# Side-chain swaps in a minibinder against an NTF2 family protein

The target is a nuclear transport factor 2 (NTF2) family protein from Actinomycetes. All structures and binding outcomes here are computed, not measured in an assay.

Target sequence: MTTTSATPTLVELSRKVAELSDRVRELTDRSEISTLVDAYFLSMDRRRFDSETVASLFTPDVTFDFPVGGSDLSDYAEAFGEVFGWYKFTHHVSGNHIVRLDGDRATLRWNAIMVHVHSDATVTARGLEPGARFDTGGVFEAEAVRTADGWRFRRLVLTDEVGWTNGTPPPAGPAL

Starting design: MSELKKQHAAAWIEYLATSREFGDVFLNTNDKKELKRLTKKADELFQLQIRLHKQYSKEDREAQ

Predicted complex (target, then binder):
């Protein structure tokens, strides 16, 4: 006995498979984009500014709009390598990811908390207490695109929407 | 790029130059008076670039 209208036809099953495949793709895309955010933050804490890491995160034409300068890849490694070299370590935390997918493009935003612990050299040179920090927070906005090798950022902006700083900013010193 | 963005970029460049000078003085002479002067200058430039970034971010949002 076949059930009546509840028994799917081959056409109905093919349509359902296509719908499920589209849903799986959407969920996978959201997961990959959120992982891309956290991979980007992790790369800064691990000071990975090499070309392989950069290519895993960004399109070649990526642009940046950050308070700490730098606008594209031409000087990314030098600019951010110098800045993160000021600190003993950093800890970048993302949260509240909101992703808006549009096919092979996405826009997204997340909250960031960014902790910078001063190096021993900076503590000595500035007369600070051991463990002195410079903390920042704010909202990132970004555009990402699907490439043959996965999702990549094409534009990143650290907005000042709810931006804050706390603690002692460095003079930029040598990374001792 | 807007005038505020140009001013921000200039303040950031000068901040980096001041910060490198601080490092050079610390490593070569450790001149405490000069280190204090450079710290004050760097702090002022850092706060200036923060204010300029806040201003042009606000203008960019309002223009959208």
């Amino acid at each position: 006995m076949t059930t009546t209208s509840a028994t799917p036809t081959l056409v109905e099953l093919s349509r359902k498979v296509a719908e499920l495949s589209d849903r799986v793709r959407e969920l996978t895309d959201r997961s990959e984009i959120s992982t891309l955010v956290d991979a980007y933050f992790l790369s800064m804490d691990r000071r990975r500014f090499d070309s392989e890491t950069v290519a895993s995160l960004f399109t070649p034409d990526v642009t940046f709009d950050f308070p700490v300068g730098g606008s594209d890849l031409s000087d990314y490694a030098e600019a951010f390598g110098e800045v993160f070299g000021w600190y003993k370590f950093t800890h970048h935390v993302s949260g509240n990811h909101i992703v808006r997918l549009d096919g092979d493009r996405a826009t997204l935003r997340w909250n960031a908390i960014m902790v910078h612990v001063h190096s021993d050299a900076t503590v000595t040179a500035r007369g600070l207490e051991p463990g002195a920090r410079f903390d920042t927070g704010g909202v990132f906005e970004a555009e990402a695109v699907r490439t043959a090798d996965g999702w990549r950022f094409r534009r990143l902006v650290l907005t000042d929407e709810v931006g804050w700083t706390n603690g002692t900013p460095p003079p930029a010193g040598p990374a001792l | 790029m807007s005038e505020l963005k140009k001013q921000h970029a200039a303040a950031w460049i000068e901040y980096l130059a001041t910060s490198r000078e601080f490092g050079d003085v610390f490593l070569n002479t450790n001149d405490k008076k000069e280190l204090k002067r450079l710290t004050k200058k760097a702090d002022e430039l850092f706060q200036l670039q923060i204010r300029l970034h806040k201003q042009y971010s606000k203008e960019d949002r309002e223009a959208q």

The binder has 64 residues; every residue named here with a higher number belongs to the target.

On binder helix 1, Trp12 rests against the target's Val68 loop, Tyr15 meets Trp86, and Arg20 pairs with Glu82. On helix 2, Phe46 lies against target Phe134, while His53 and Tyr56 reach Pro67 and Asp65, respectively.

## 1. Phe26→Tyr

Phe26, on helix 1, rests on target Thr124 and Ala125. With tyrosine there, binding probably improves greatly, and the swap is kept.

Tyr26 touches Ala121, Ala125 and Pro174. Spanning the target's helix and proline-rich loop may seat the ring better.

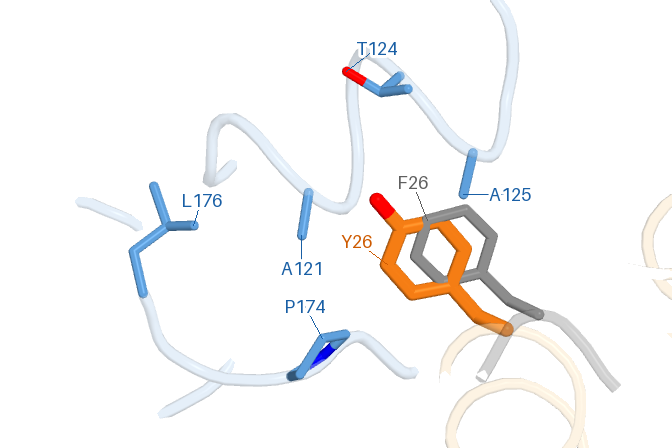
Phe26→Tyr, with the old side chain gray, the new one orange, and target residues including Ala125 and Pro174 blue. Here and below, any dashes link polar atoms that lie close in one sampled model; a bond that most other predictions lack is treated as absent in the text.

## 2. Leu16→Met, Arg20→Leu, Phe22→Gly

Along helix 1, Leu16 touches target Ala79, Arg20 pairs with Glu82, and Phe22 lies between Arg126 and Pro171. These swaps yield a far weaker predicted grip than the best design so far and are dropped.

No reliable pose emerges. Losing both a salt bridge and a ring is a plausible cause.

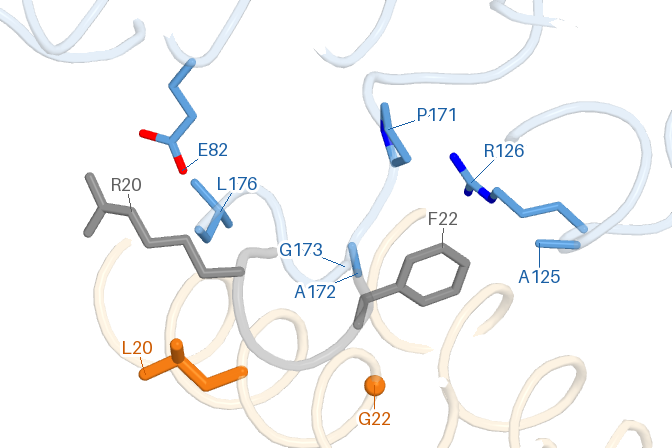
Phe22→Gly and Arg20→Leu beside target Glu82, Arg126 and Pro171.

## 3. Leu35→Tyr, Thr39→Gly, Arg61→His

On helix 2, Leu35 grazes target Ala125, Thr39 contacts Arg126, and Arg61 pairs with Asp160. The variant's modelled binding falls far short of design 1, which stays.

Its placement is uncertain. Glycine may loosen the helix, and histidine is a poor substitute for arginine's charge.

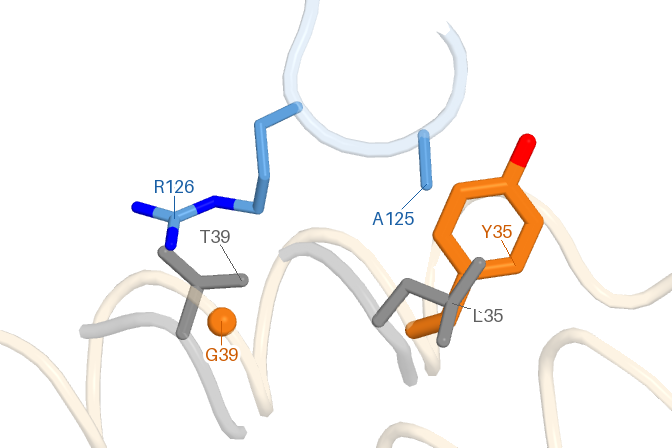
Thr39→Gly and Leu35→Tyr near target Ala125 and Arg126.

## 4. Phe22→Tyr, Thr39→Glu, Gln49→Met

Phe22 and Thr39 both touch target Arg126; Gln49, on helix 2, meets Val68 and hydrogen-bonds to Gly69's backbone. This variant is predicted to bind more strongly, and all three swaps carry forward.

Tyr22 hydrogen-bonds to Ala125's backbone, Glu39 forms a salt bridge with Arg126, and Met49 stays against nonpolar Val68. Any of these could contribute.

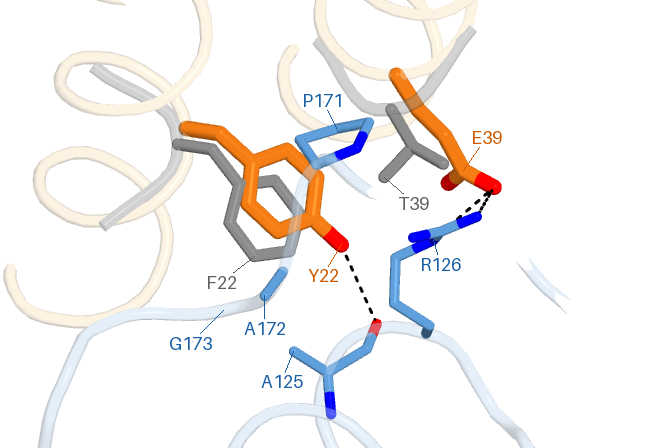
Phe22→Tyr and Thr39→Glu around target Ala125 and Arg126.

## 5. Leu27→Ile, Ile50→Leu, His53→Asn

Leu27, on helix 1, touches target Pro174 and Leu176. On helix 2, Ile50 skims Pro67 and Val68, and His53 hydrogen-bonds to Asp65. Computed affinity decreases, so design 4 stays.

Ile27 loses most of its contact, Leu50 meets Pro67, and Asn53 bonds to Phe66's backbone instead of Asp65. Their effects cannot be separated here.

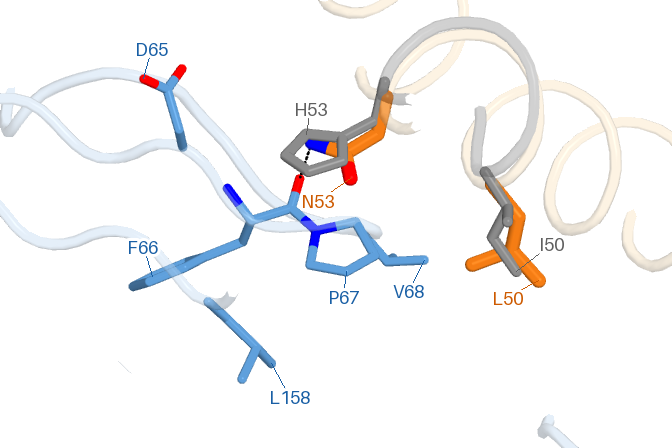
His53→Asn and Ile50→Leu beside target Asp65, Phe66 and Pro67.

## 6. Phe46→Met, Met49→Phe, Ile50→Met

Phe46 sits among target Val68, Phe134, Pro169 and Pro170; Met49 touches Val68, and Ile50 brushes it. The binder carrying these swaps is predicted to greatly underperform design 4 and is set aside.

It finds no dependable pose. Moving the ring along helix 2 may spoil the fit around Val68.

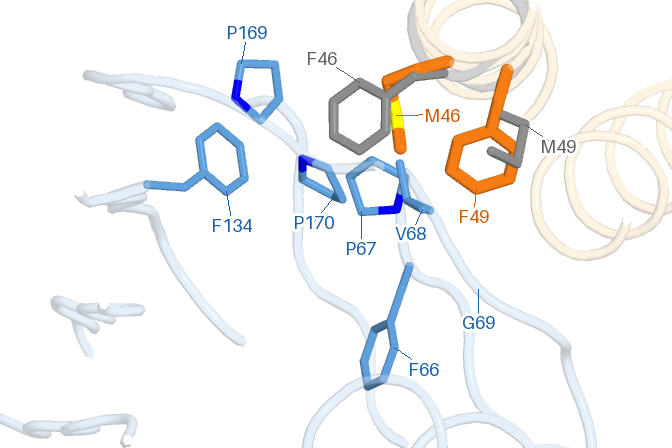
Phe46→Met and Met49→Phe, laid onto the earlier pose, near target Val68 and Phe134.

## 7. Tyr15→Leu, Tyr22→Lys, Asp43→Thr

Tyr15 leans on target Trp86, Tyr22 bonds to Ala125's backbone, and Asp43, on helix 2, grazes Pro169. Binding probably deteriorates, and the swaps are dropped.

Leu15 still meets Trp86, Lys22 bonds to Ala172's backbone, and Thr43 skims Arg126. Lost aromatic surface may be the cost.

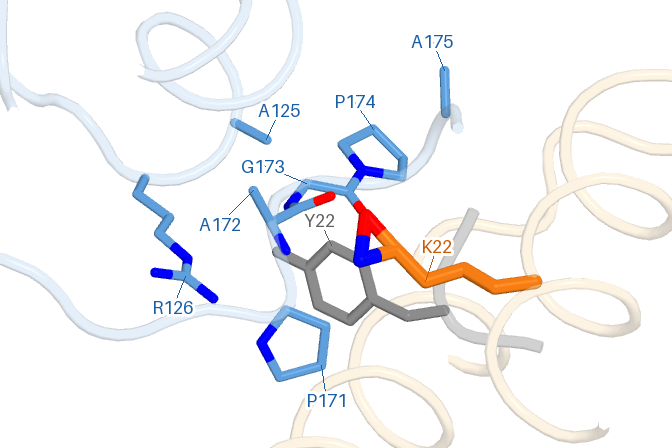
Tyr22→Lys among target Ala125, Arg126 and Ala172.

## 8. Leu27→Ile

Leu27 contacts target Pro174 and Leu176. Isoleucine yields a binder expected to grip about as firmly, so leucine stays.

Ile27 retains only Pro174, suggesting that Leu176 matters little and that this swap alone does not explain design 5.

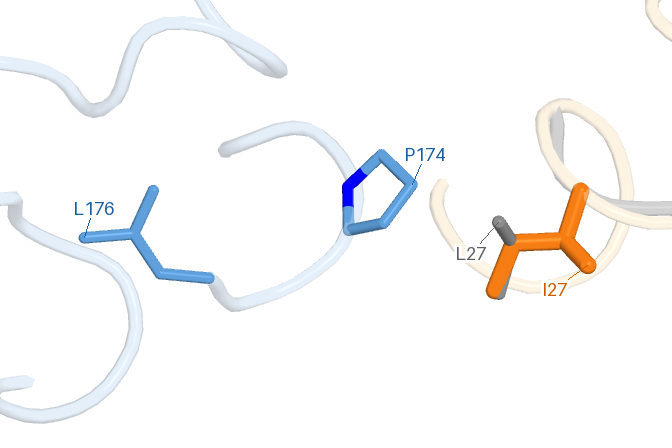
Leu27→Ile beside target Pro174 and Leu176.

## 9. Leu27→Glu, Asp43→Ala, Met49→Phe

Leu27 rests on target Pro174, Asp43 hardly reaches Pro169, and Met49 meets Val68. Predicted binding lags far behind design 4, and nothing is kept.

The pose is unresolved, as in design 6, which also carries Phe49. That ring may crowd the target loop, though a charge beside nonpolar Pro174 could also hurt.

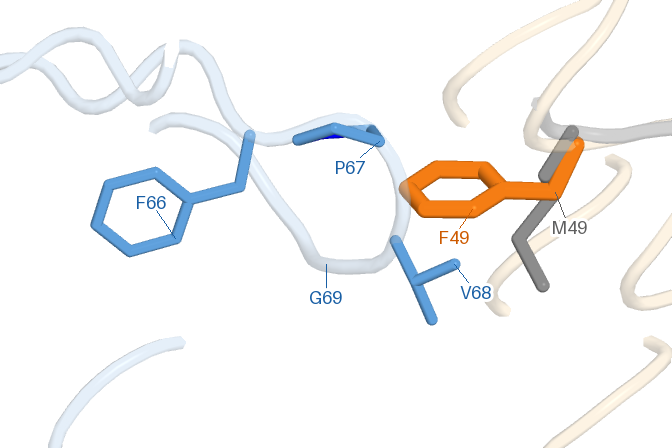
Met49→Phe, laid onto the earlier pose, by target Val68 and Gly69.

## 10. Tyr15→Arg

Tyr15 lies against target Trp86. The variant is computed to bind less strongly than the best design so far, so tyrosine stays.

Arg15 still touches Trp86 and adds a hydrogen bond to Pro171's backbone. That apparently cannot replace aromatic packing, although contacts shift elsewhere too.

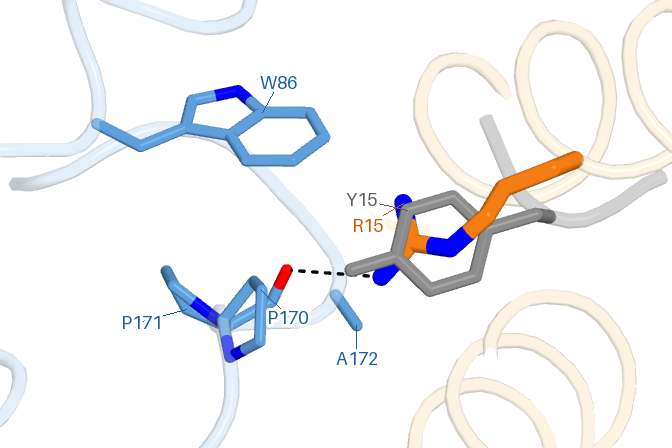
Tyr15→Arg near target Trp86 and Pro171.

## 11. Leu16→Arg, His53→Asn, Ser57→Arg

Leu16 only brushes target Ala79, Val83 and Trp86. His53 bonds to Asp65, which Ser57, further along helix 2, scarcely reaches. Predicted affinity increases, and all three swaps are kept.

Arg16 lies along the target helix, forming salt bridges with Asp75 and Glu82. Asn53 bonds to Asp65, while Arg57 pairs with Asp65 and bonds to its backbone and that of Leu158. Matching these acidic patches with positive charge probably helps.

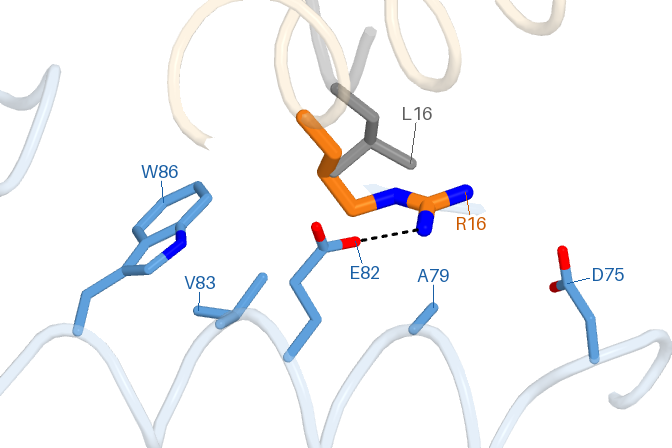
Leu16→Arg with target Asp75, Glu82 and Trp86.

## 12. Tyr26→Phe

Tyr26 now touches target Ala125 and Pro174. The binder carrying phenylalanine roughly matches design 11 in modelled binding, and tyrosine stays.

Phe26 keeps both contacts and adds Thr124. The hydroxyl seems dispensable here, despite design 1, perhaps because either ring now reaches Pro174.

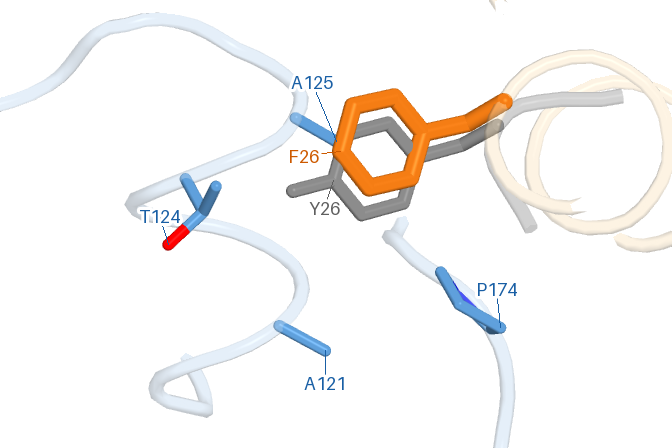
Tyr26→Phe beside target Thr124, Ala125 and Pro174.

## 13. Tyr22→Trp, Tyr56→Phe, Arg57→Met

Tyr22 bonds to target Ala125's backbone, while Tyr56 and Arg57 hold Asp65. Binding probably weakens, so design 11 stays.

Trp22 keeps its packing, Phe56 merely grazes Asp65, and Met57 rests on Asp65 and Val157. Their lost hydrogen bonds and salt bridge may explain the decline.

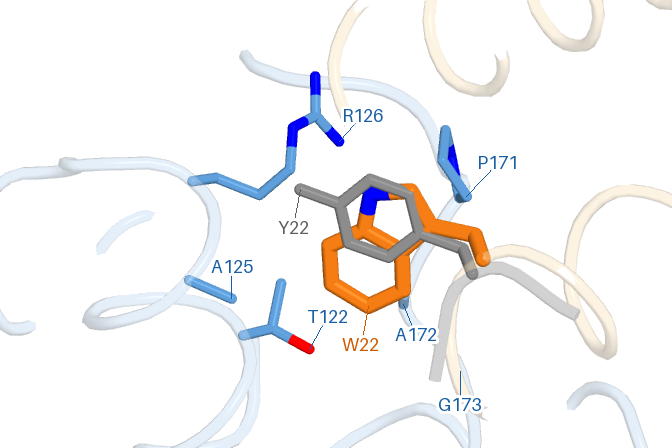
Tyr22→Trp among target Ala125, Arg126 and Pro171.

## 14. Ser19→Ile

Ser19, on helix 1, touches target Trp86 and Pro171 and bonds to Ala172's backbone. The swap yields about the same predicted grip and is not kept.

Ile19 gives up the hydrogen bond but gains Pro170, possibly an even trade.

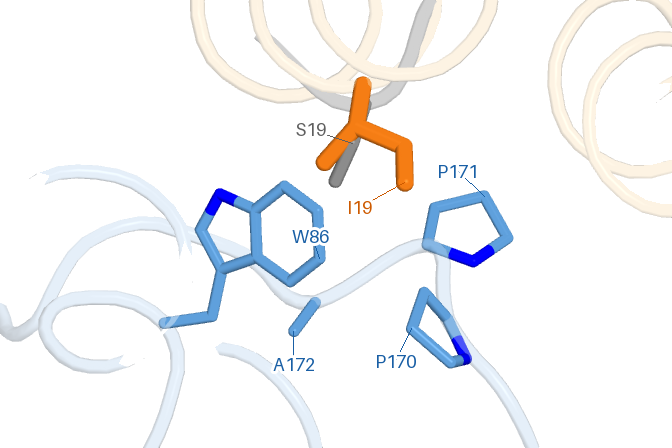
Ser19→Ile near target Trp86, Pro170 and Ala172.

## 15. Asn53→His

Asn53 bonds to target Asp65 and touches Pro67. The variant's computed binding underperforms design 11, so asparagine stays.

His53 keeps that bond and packs more widely, but Arg57 loses its bond to Asp65's backbone. The smaller asparagine may better accommodate this neighbor.

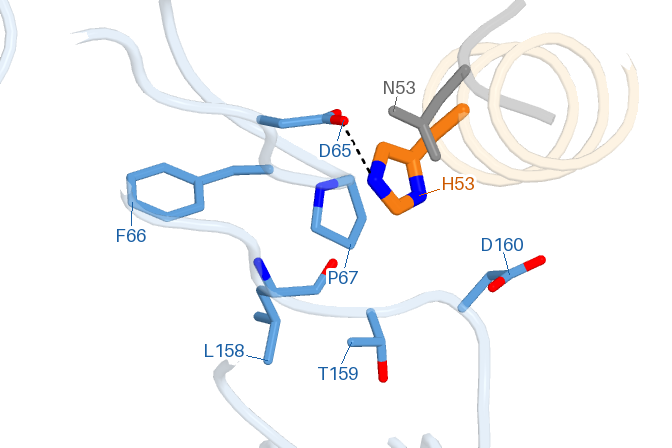
Asn53→His beside target Asp65, Phe66 and Pro67.

## 16. Arg20→His, Phe46→Met, Arg57→Asn

Arg20 pairs with target Glu82, Phe46 contacts Val68 and Phe134, and Arg57 pairs with Asp65. Predicted affinity drops sharply, and the swaps are discarded.

His20 and Asn57 hardly reach the target, and Met46 leaves Val68. Lost salt bridges and altered packing may both contribute.

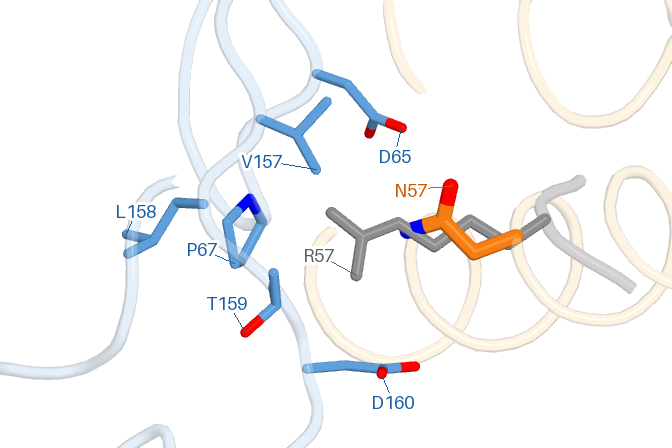
Arg57→Asn near target Asp65, Leu158 and Asp160.

## 17. Arg16→Met, Glu39→Gly, Tyr56→Ile

Arg16 pairs with target Asp75 and Glu82, Glu39 pairs with Arg126, and Tyr56 bonds to Asp65. This binder is expected to bind less well than the best design so far and is set aside.

Met16 preserves the packing without the charge, Gly39 makes only faint contact, and Ile56 has no stable partner. The missing polar interactions are a likely cause.

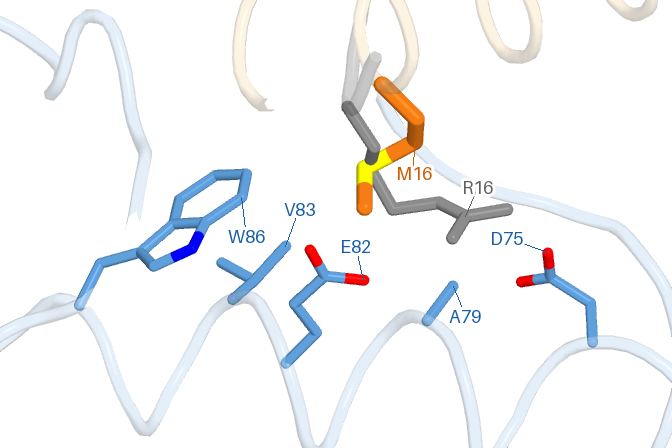
Arg16→Met with target Asp75, Glu82 and Trp86.

## What the target wants

Design 11 is the best overall, with far better predicted binding than the start and a confidently modelled interface. It carries Leu16→Arg, Phe22→Tyr, Phe26→Tyr, Thr39→Glu, Gln49→Met, His53→Asn and Ser57→Arg.

Final design: MSELKKQHAAAWIEYRATSREYGDVYLNTNDKKELKRLEKKADELFQLMIRLNKQYRKEDREAQ

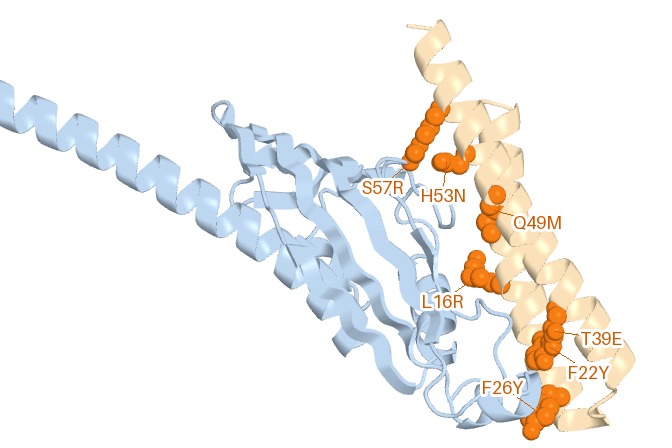
The final complex, with the target pale blue, the binder pale orange, and side chains changed from the start as orange spheres.

The predictions favor aromatic rings at binder positions 15, 22, 26 and 46, against target Trp86, Ala125, Phe134 and the proline-rich loop. Around them, they favor complementary charges: arginines at 16, 20 and 57 for target Asp75, Glu82 and Asp65, and glutamate at 39 for Arg126. Alongside Arg57, Asn53 and Tyr56 supply hydrogen bonds to Asp65. Positions 19 and 27 each tolerate isoleucine.

Single swaps argue against arginine at 15, and against histidine at 53 in the final design. Grouped swaps suggest, less directly, avoiding phenylalanine at 49, methionine at 46, glycine in the contacting helices, and the removal of salt bridges.